Swapping side chains on a minibinder against NifX

A tryptophan sits in a helix toward the end of the nitrogen fixation protein NifX from Bacillales, on a surface it shares with methionines, leucines and several lysines. A 67-residue helical minibinder is modelled against this surface. Every structure and outcome here comes from a computed prediction of the interface, and none is measured.

Target sequence: MKVAFSTADGESINTHFGYSAAFDIYEITKGRYEKLATRVIINEENNNESDRIEERLNLIIDCTLLFITQIGPTAAARVTRNKIMPVKVKEDTLIKEQLDKLLKMLQTNPPLWLVKAMNDRTKEEEHLQS

Starting binder: DEERAYRRVLANLKSIARMGRGVYETPEGALREISAFMRPLSSASDRVFDRAVREFRRYLEAEAAAQ

Predicted starting complex, target first:
């Protein structure tokens, strides 16, 4: 499962989705997590809300969860429509803390909605690769 | 403050319910699993989280009645 974190420093979740310059992408399994990439916004001069949302959505399109401090209702609807669950957290929540909690959840008792979301994502990846 | 934390928790619970639409047969099942997922991820106190869960129950029941 891939998880995106809206972050300015790579340590804390501390940026608004619509104005974040970067997202840290982690892959998490039942046994471990690892950072895959920092994906960055190249065009910071977009003034159109829809274009800002689309640019950022494209950077996280393969993720199941998105951790952010703020997200507008239009962005949240578009993110959710793409089967990405936005999780709002208190500013300066540590990325490592959230990853540790997710890892424990996956090892013990993952909820049905999350299992379904991960299965749907795997089917989409297999289709694209074929 | 507590009101901001409450709104954040409630928004997260509702977002999961919308994404998981069709997974749970009953509001009680959805309430139990979604709240259990979010509680360890939340920085809110148990008092604030439980308040959000009570309102989230009402949300789930209203969604079920509308269908």
């Amino acid at each position: 499962m891939k998880v995106a974190f809206s972050t300015a420093d790579g340590e804390s979740i501390n940026t608004h989705f619509g104005y974040s310059a970067a997202f840290d992408i982690y892959e998490i399994t039942k046994g471990r997590y690892e950072k895959l990439a920092t994906r960055v916004i190249i065009n910071e001069e977009n003034n159109n809300e829809s274009d800002r949302i689309e640019e950022r959505l494209n950077l996280i399109i393969d993720c199941t969860l998105l951790f952010i401090t703020q997200i507008g209702p239009t962005a949240a609807a578009r993110v959710t429509r793409n089967k990405i669950m936005p999780v709002k957290v208190k500013e300066d929540t540590l990325i490592k803390e959230q990853l540790d909690k997710l890892l424990k959840m996956l090892q013990t008792n993952p909820p049905l909605w999350l299992v379904k979301a991960m299965n749907d994502r795997t089917k989409e990846e297999e289709h694209l690769q074929s | 403050d507590e009101e901001r934390a409450y709104r954040r928790v409630l928004a997260n619970l509702k977002s999961i319910a919308r994404m998981g639409r069709g997974v749970y047969e009953t509001p009680e099942g959805a309430l139990r699993e979604i709240s259990a997922f979010m509680r360890p991820l939340s920085s809110a106190s148990d008092r604030v989280f439980d308040r959000a869960v009570r309102e989230f129950r009402r949300y789930l029941e209203a969604e079920a009645a509308a269908q």

In the starting model, the binder's first helix lays Arg8, Asn12, Ile16 and Met19 along the target stretch from Lys83 to Lys90. Binder residues Ile16, Val23, Tyr24 and Phe37 surround the target's tryptophan, Trp113, while Pro40 and Leu41 in the second helix meet target Lys101. Each design is built on the running best and compared with it.

The first design, carrying Asn12Trp and Leu41Glu, shows reduced predicted binding. Binder Asn12 originally hydrogen bonds to the backbone of target Lys88, and Leu41 rests against target Lys101 and Leu102. The variant has no reliable pose, so either the bulky ring or the new charge could be responsible. The starting binder remains the running best.

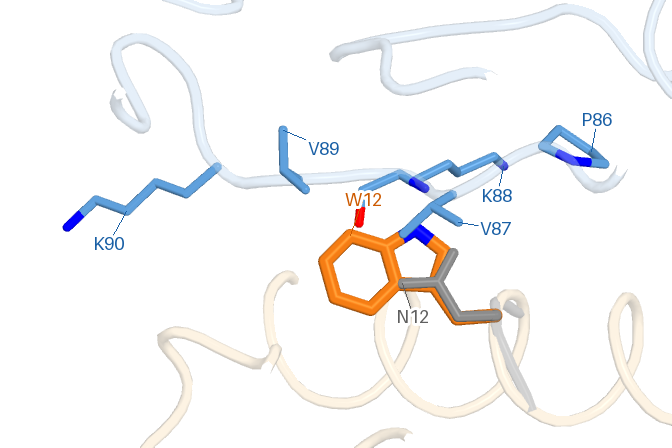
Asn12Trp is laid onto the earlier pose near target Val87, Lys88 and Val89, with the old side chain gray, the new one orange and target residues blue. In every panel, a dashed line is a polar contact in that particular model; a bond that most other predictions lack is treated as absent in the text.

Pairing Ala11Ser with Glu25Arg seems to help predicted binding. In the first helix, Ala11 only grazes target Lys88, whereas the serine hydroxyl hydrogen bonds to it. Binder Met38 also picks up target Val87. Loop position 25 makes no lasting contact before or after, so the new bond is a plausible explanation, though the swaps are not tested separately. Both are carried forward.

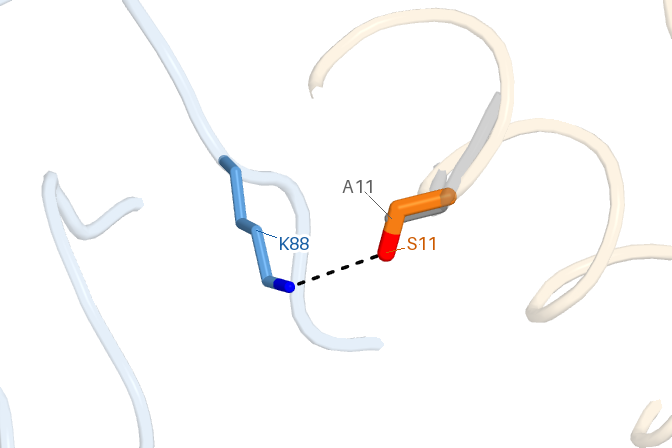
Ala11Ser is shown with target Lys88.

Pro40Met improves predicted affinity for the target. The backbone hydrogen bond from binder Pro40 to target Lys101 gives way to side-chain packing against target Met105. A flexible, nonpolar methionine probably suits that neighbour, and removing proline may also ease the second helix. Binder Leu41 gains target Phe67, while Met38 lets go of target Val87. Met40 joins the running best.

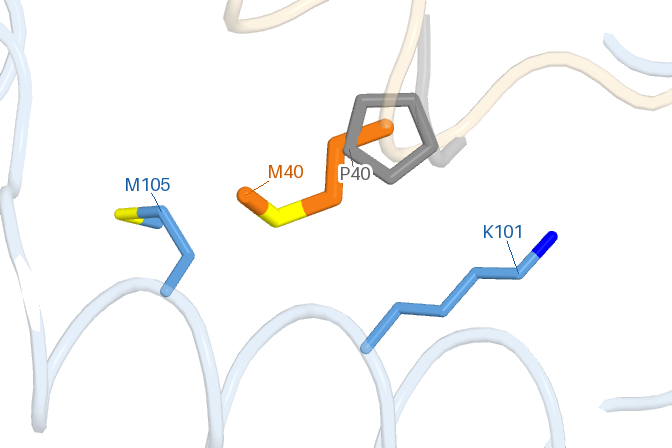
Pro40Met is shown with target Lys101 and Met105.

The design with Ser15Arg and Phe37Val shows greatly reduced binding in the prediction. In the running best, binder Ser15 lies against target Met85, and Phe37 spans target Met105, Pro111 and Trp113. Valine may be too short for that span, or arginine too large beside Met85, but no dependable pose emerges to distinguish the two. Neither is kept.

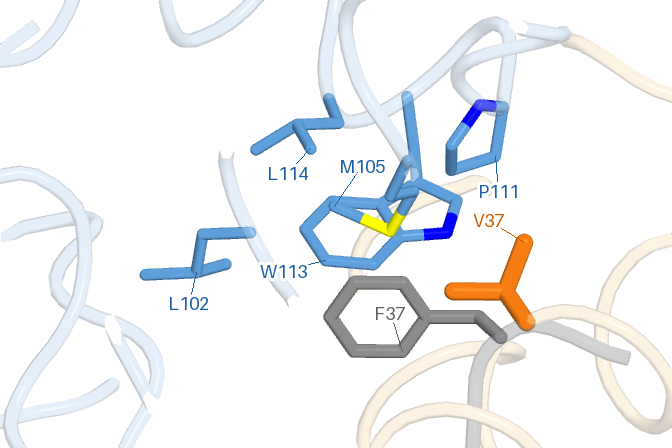
Phe37Val is shown with target Leu102, Met105, Pro111 and Trp113.

Ser35Thr together with Met40Arg seems to hurt modelled binding. Binder position 35, in the second helix, has no stable contact with either side chain. Arg40 still packs against target Met105 and adds hydrogen bonds to target Thr108 and the backbone of Asn109, so the contacts do not explain the loss. A positive charge near the target's lysines is one possible cost. Both swaps are dropped.

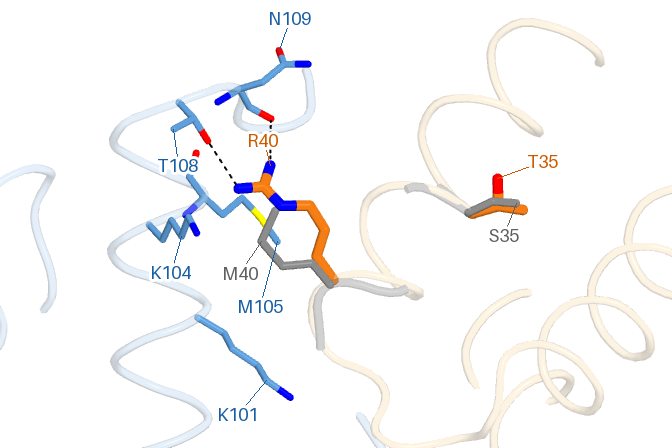
Met40Arg and Ser35Thr are shown with target Lys104, Met105, Thr108 and Asn109.

Arg8Tyr sharply weakens predicted affinity. From the first helix, the arginine stretches along target Lys88, Val89 and Lys90, while tyrosine reaches only Lys88. A long, flexible chain seems to follow this part of the target better than a rigid ring does. A new contact between binder Met40 and target Lys101 does not compensate, and Arg8 stays.

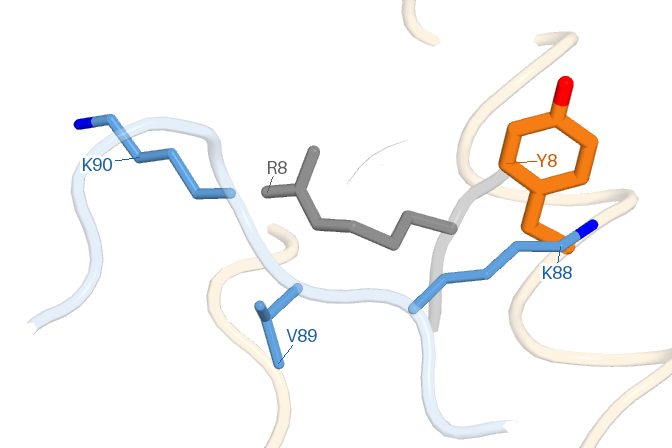
Arg8Tyr is shown with target Lys88, Val89 and Lys90.

The design combining Arg8Ser and Phe37Arg shows much lower computed binding. It cannot be placed on the target with confidence, leaving only the old contacts to reason from. Serine probably lacks the reach of binder Arg8, and arginine at 37 would bring a charge to the nonpolar patch beside target Trp113. Either could matter, and the running best is unchanged.

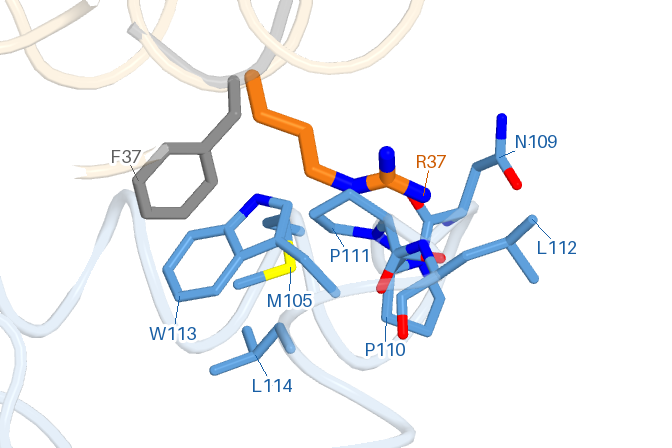
Phe37Arg is laid onto the earlier pose near target Met105, Pro111 and Trp113.

Val23Asp with Ser43Gln seems to hurt predicted binding badly. In a binder loop, Val23 covers target Leu112 and Trp113, whereas aspartate forms a salt bridge with target Lys116. The pose shifts, and binder Tyr24 loses its packing on Trp113. Position 43, in another loop, only brushes the target either way. The salt bridge may be a poor trade for nonpolar contact, though the pairing leaves this uncertain. Neither swap is retained.

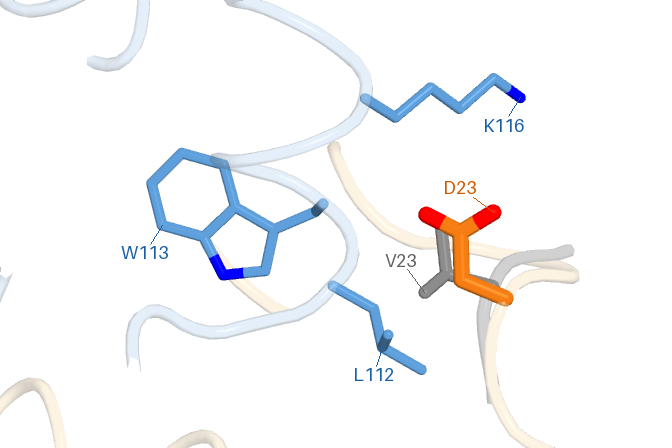
Val23Asp is shown with target Leu112, Trp113 and Lys116.

Ile34Leu plus Leu41Lys greatly weakens modelled affinity. In the running best's second helix, Ile34 just skims target Trp113, while Leu41 nestles against target Phe67, Lys101 and Leu102. A lysine there would face both nonpolar side chains and a like charge. That is a reasonable suspicion, but there are two swaps and no trustworthy pose. Both are set aside.

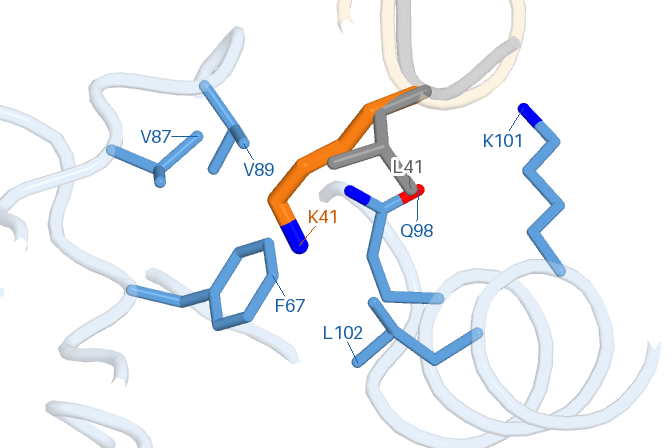
Leu41Lys is laid onto the earlier pose near target Phe67, Lys101 and Leu102.

The Ile34Phe and Phe37Ala design shows strongly reduced predicted binding. The new binder Phe34 does pack against target Trp113, but Ala37 keeps only target Pro111, giving up Met105 and Trp113. Nearby, binder Leu41 trades target Phe67 for Met105, and Met40 gains target Lys104. A ring at 34 apparently cannot stand in for the ring one helical turn away, and the running best stands.

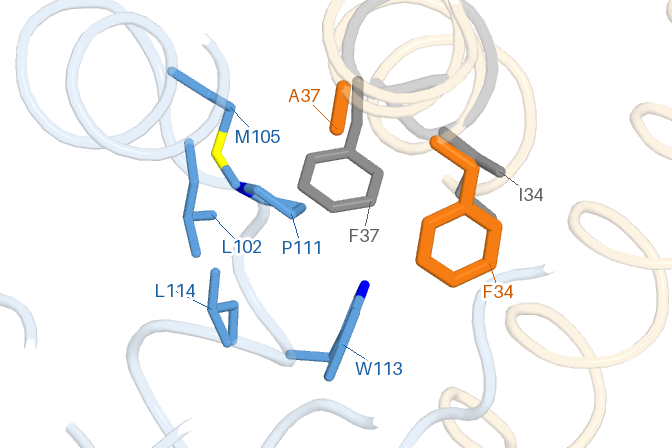
Phe37Ala and Ile34Phe are shown with target Met105, Pro111 and Trp113.

Met40Trp seems to hurt computed binding. The binder's methionine lies against target Met105, while tryptophan lies against target Lys104 instead. Taken with the proline and arginine results, this suggests that position 40 prefers a flexible, uncharged side chain that can settle on Met105. Met40 stays.

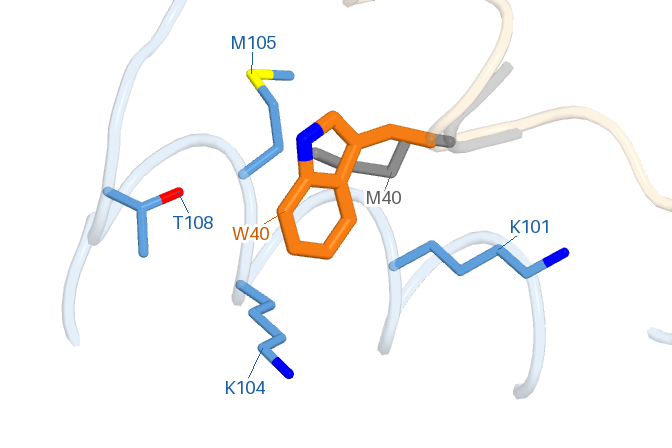
Met40Trp is shown with target Lys101, Lys104, Met105 and Thr108.

Met19Phe with Asp50Glu greatly improves predicted affinity. In the first helix, Met19 touches target Lys83, Ile84 and Met85. Phenylalanine keeps those partners and adds target Thr80, Trp113 and Ala117, although binder Asn12 loses target Val87. Position 50, in the third helix, has no persistent contact in either form. The ring's bridging of two parts of the site is the likelier cause, but it is not isolated here. Both swaps enter the running best.

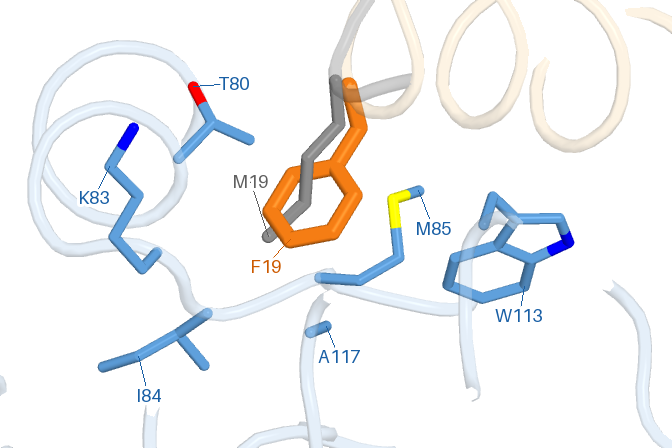
Met19Phe is shown with target Thr80, Lys83, Ile84, Met85, Trp113 and Ala117.

The design carrying Asn12Asp and Glu33Ala shows reduced binding in the model. Beforehand, binder Asn12 and Glu33 hydrogen bond to the target backbone at Lys88 and Leu112, respectively. The variant adopts a different pose, with Asp12 beside target Leu112 and Trp113 and salt bridged to Lys116, and Ala33 on target Thr80. The original backbone bonds may therefore help set the binder's orientation. Neither swap is kept.

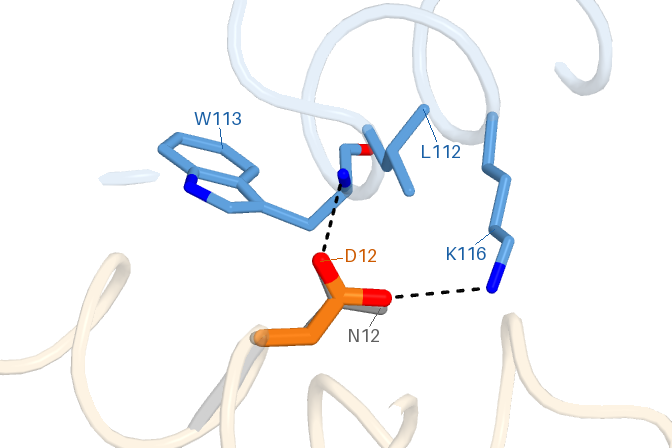
Asn12Asp is shown near target Leu112, Trp113 and Lys116, with the old binder laid onto the new pose.

Phe19Leu alongside Phe37Ile seems to hurt predicted binding severely. Both binder rings touch target Trp113 in the running best, one from each of the first two helices. Their replacements are still nonpolar, yet no convincing pose results. Size and flat shape may matter at one or both positions, and both phenylalanines remain.

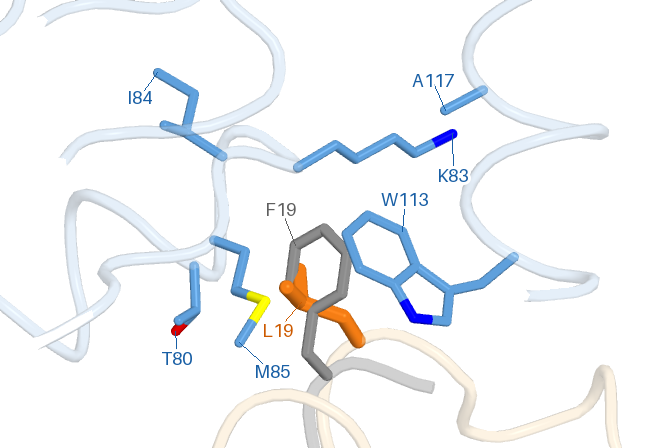
Phe19Leu is shown with target Thr80, Met85, Trp113 and Ala117.

Phe19Val markedly weakens computed affinity. Valine holds on to target Thr80, Lys83 and Met85 but no longer reaches Ile84, Trp113 or Ala117. Binder Tyr24 also loses its hydrogen bond to the backbone of target Leu112, and new packing by binder Asn12, Ser15 and Glu33 does not make up the difference. This single swap supports the idea that position 19 needs the ring's reach. Phe19 stays.

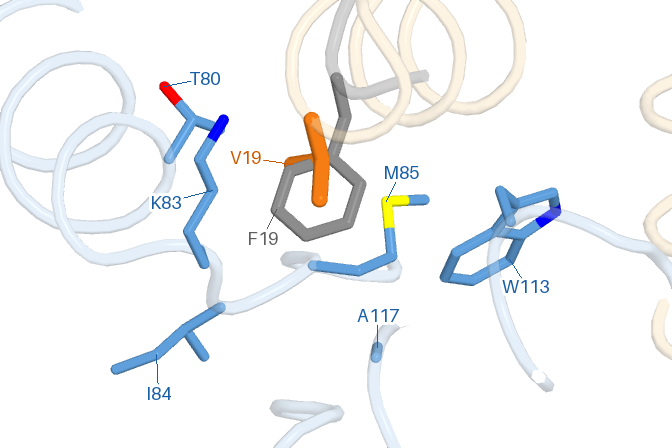
Phe19Val is shown with target Thr80, Lys83, Ile84, Met85, Trp113 and Ala117.

The Ile34Leu design shows reduced predicted binding. Leucine packs against target Trp113, which the binder's isoleucine hardly reaches, so the contacts do not account for the result. Added contact alone is no guarantee of a gain, and Ile34 is retained.

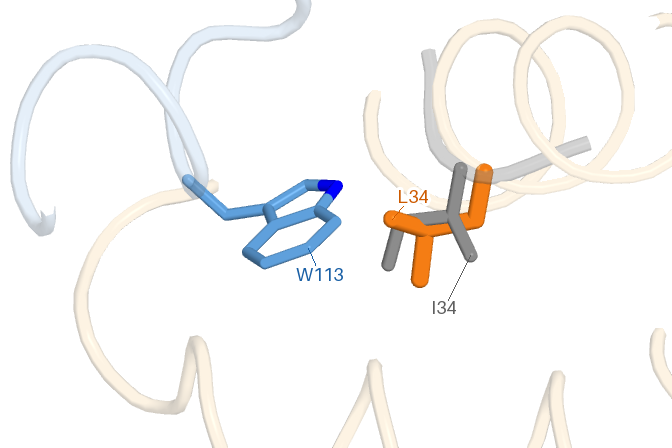
Ile34Leu is shown with target Trp113.

The best design overall carries Ala11Ser, Met19Phe, Glu25Arg, Pro40Met and Asp50Glu. Its interface is modelled with confidence, and it is predicted to bind far better than the starting binder.

Final binder: DEERAYRRVLSNLKSIARFGRGVYRTPEGALREISAFMRMLSSASDRVFERAVREFRRYLEAEAAAQ

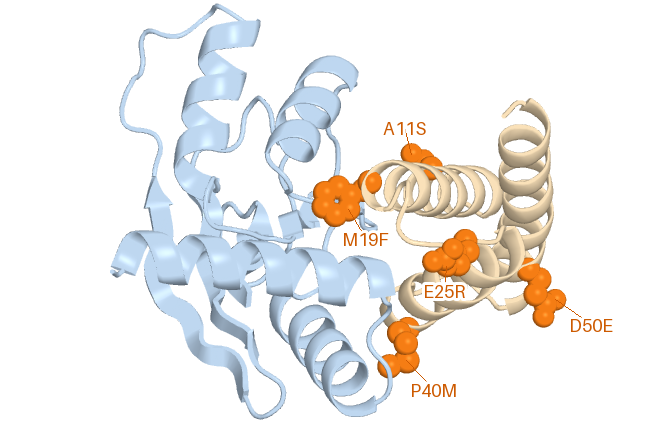
The whole final complex is shown with the target pale blue, the binder pale orange and the side chains that differ from the start as orange spheres.

The predictions favor a binder that surrounds target Trp113 with nonpolar side chains. Phenylalanines at binder positions 19 and 37 link that tryptophan to target Met85 and Met105, respectively, supported by binder Ile16, Val23 and Tyr24. Along the second helix, they favor keeping isoleucine at 34, a flexible methionine at 40 against target Met105, and leucine at 41 against target Phe67 and Leu102.

Around this core, the favored binder has a long arginine at 8, a small hydrogen-bonding serine at 11 facing target Lys88, and Asn12 and Glu33 bonded to the target backbone. The predictions argue against valine at 19 and against the aromatic rings tried at 8 and 40. Less certainly, since the evidence comes from paired swaps, they argue against shrinking Phe37 or putting a charge at 23, 37, 40 or 41, even where it brings a new hydrogen bond or salt bridge.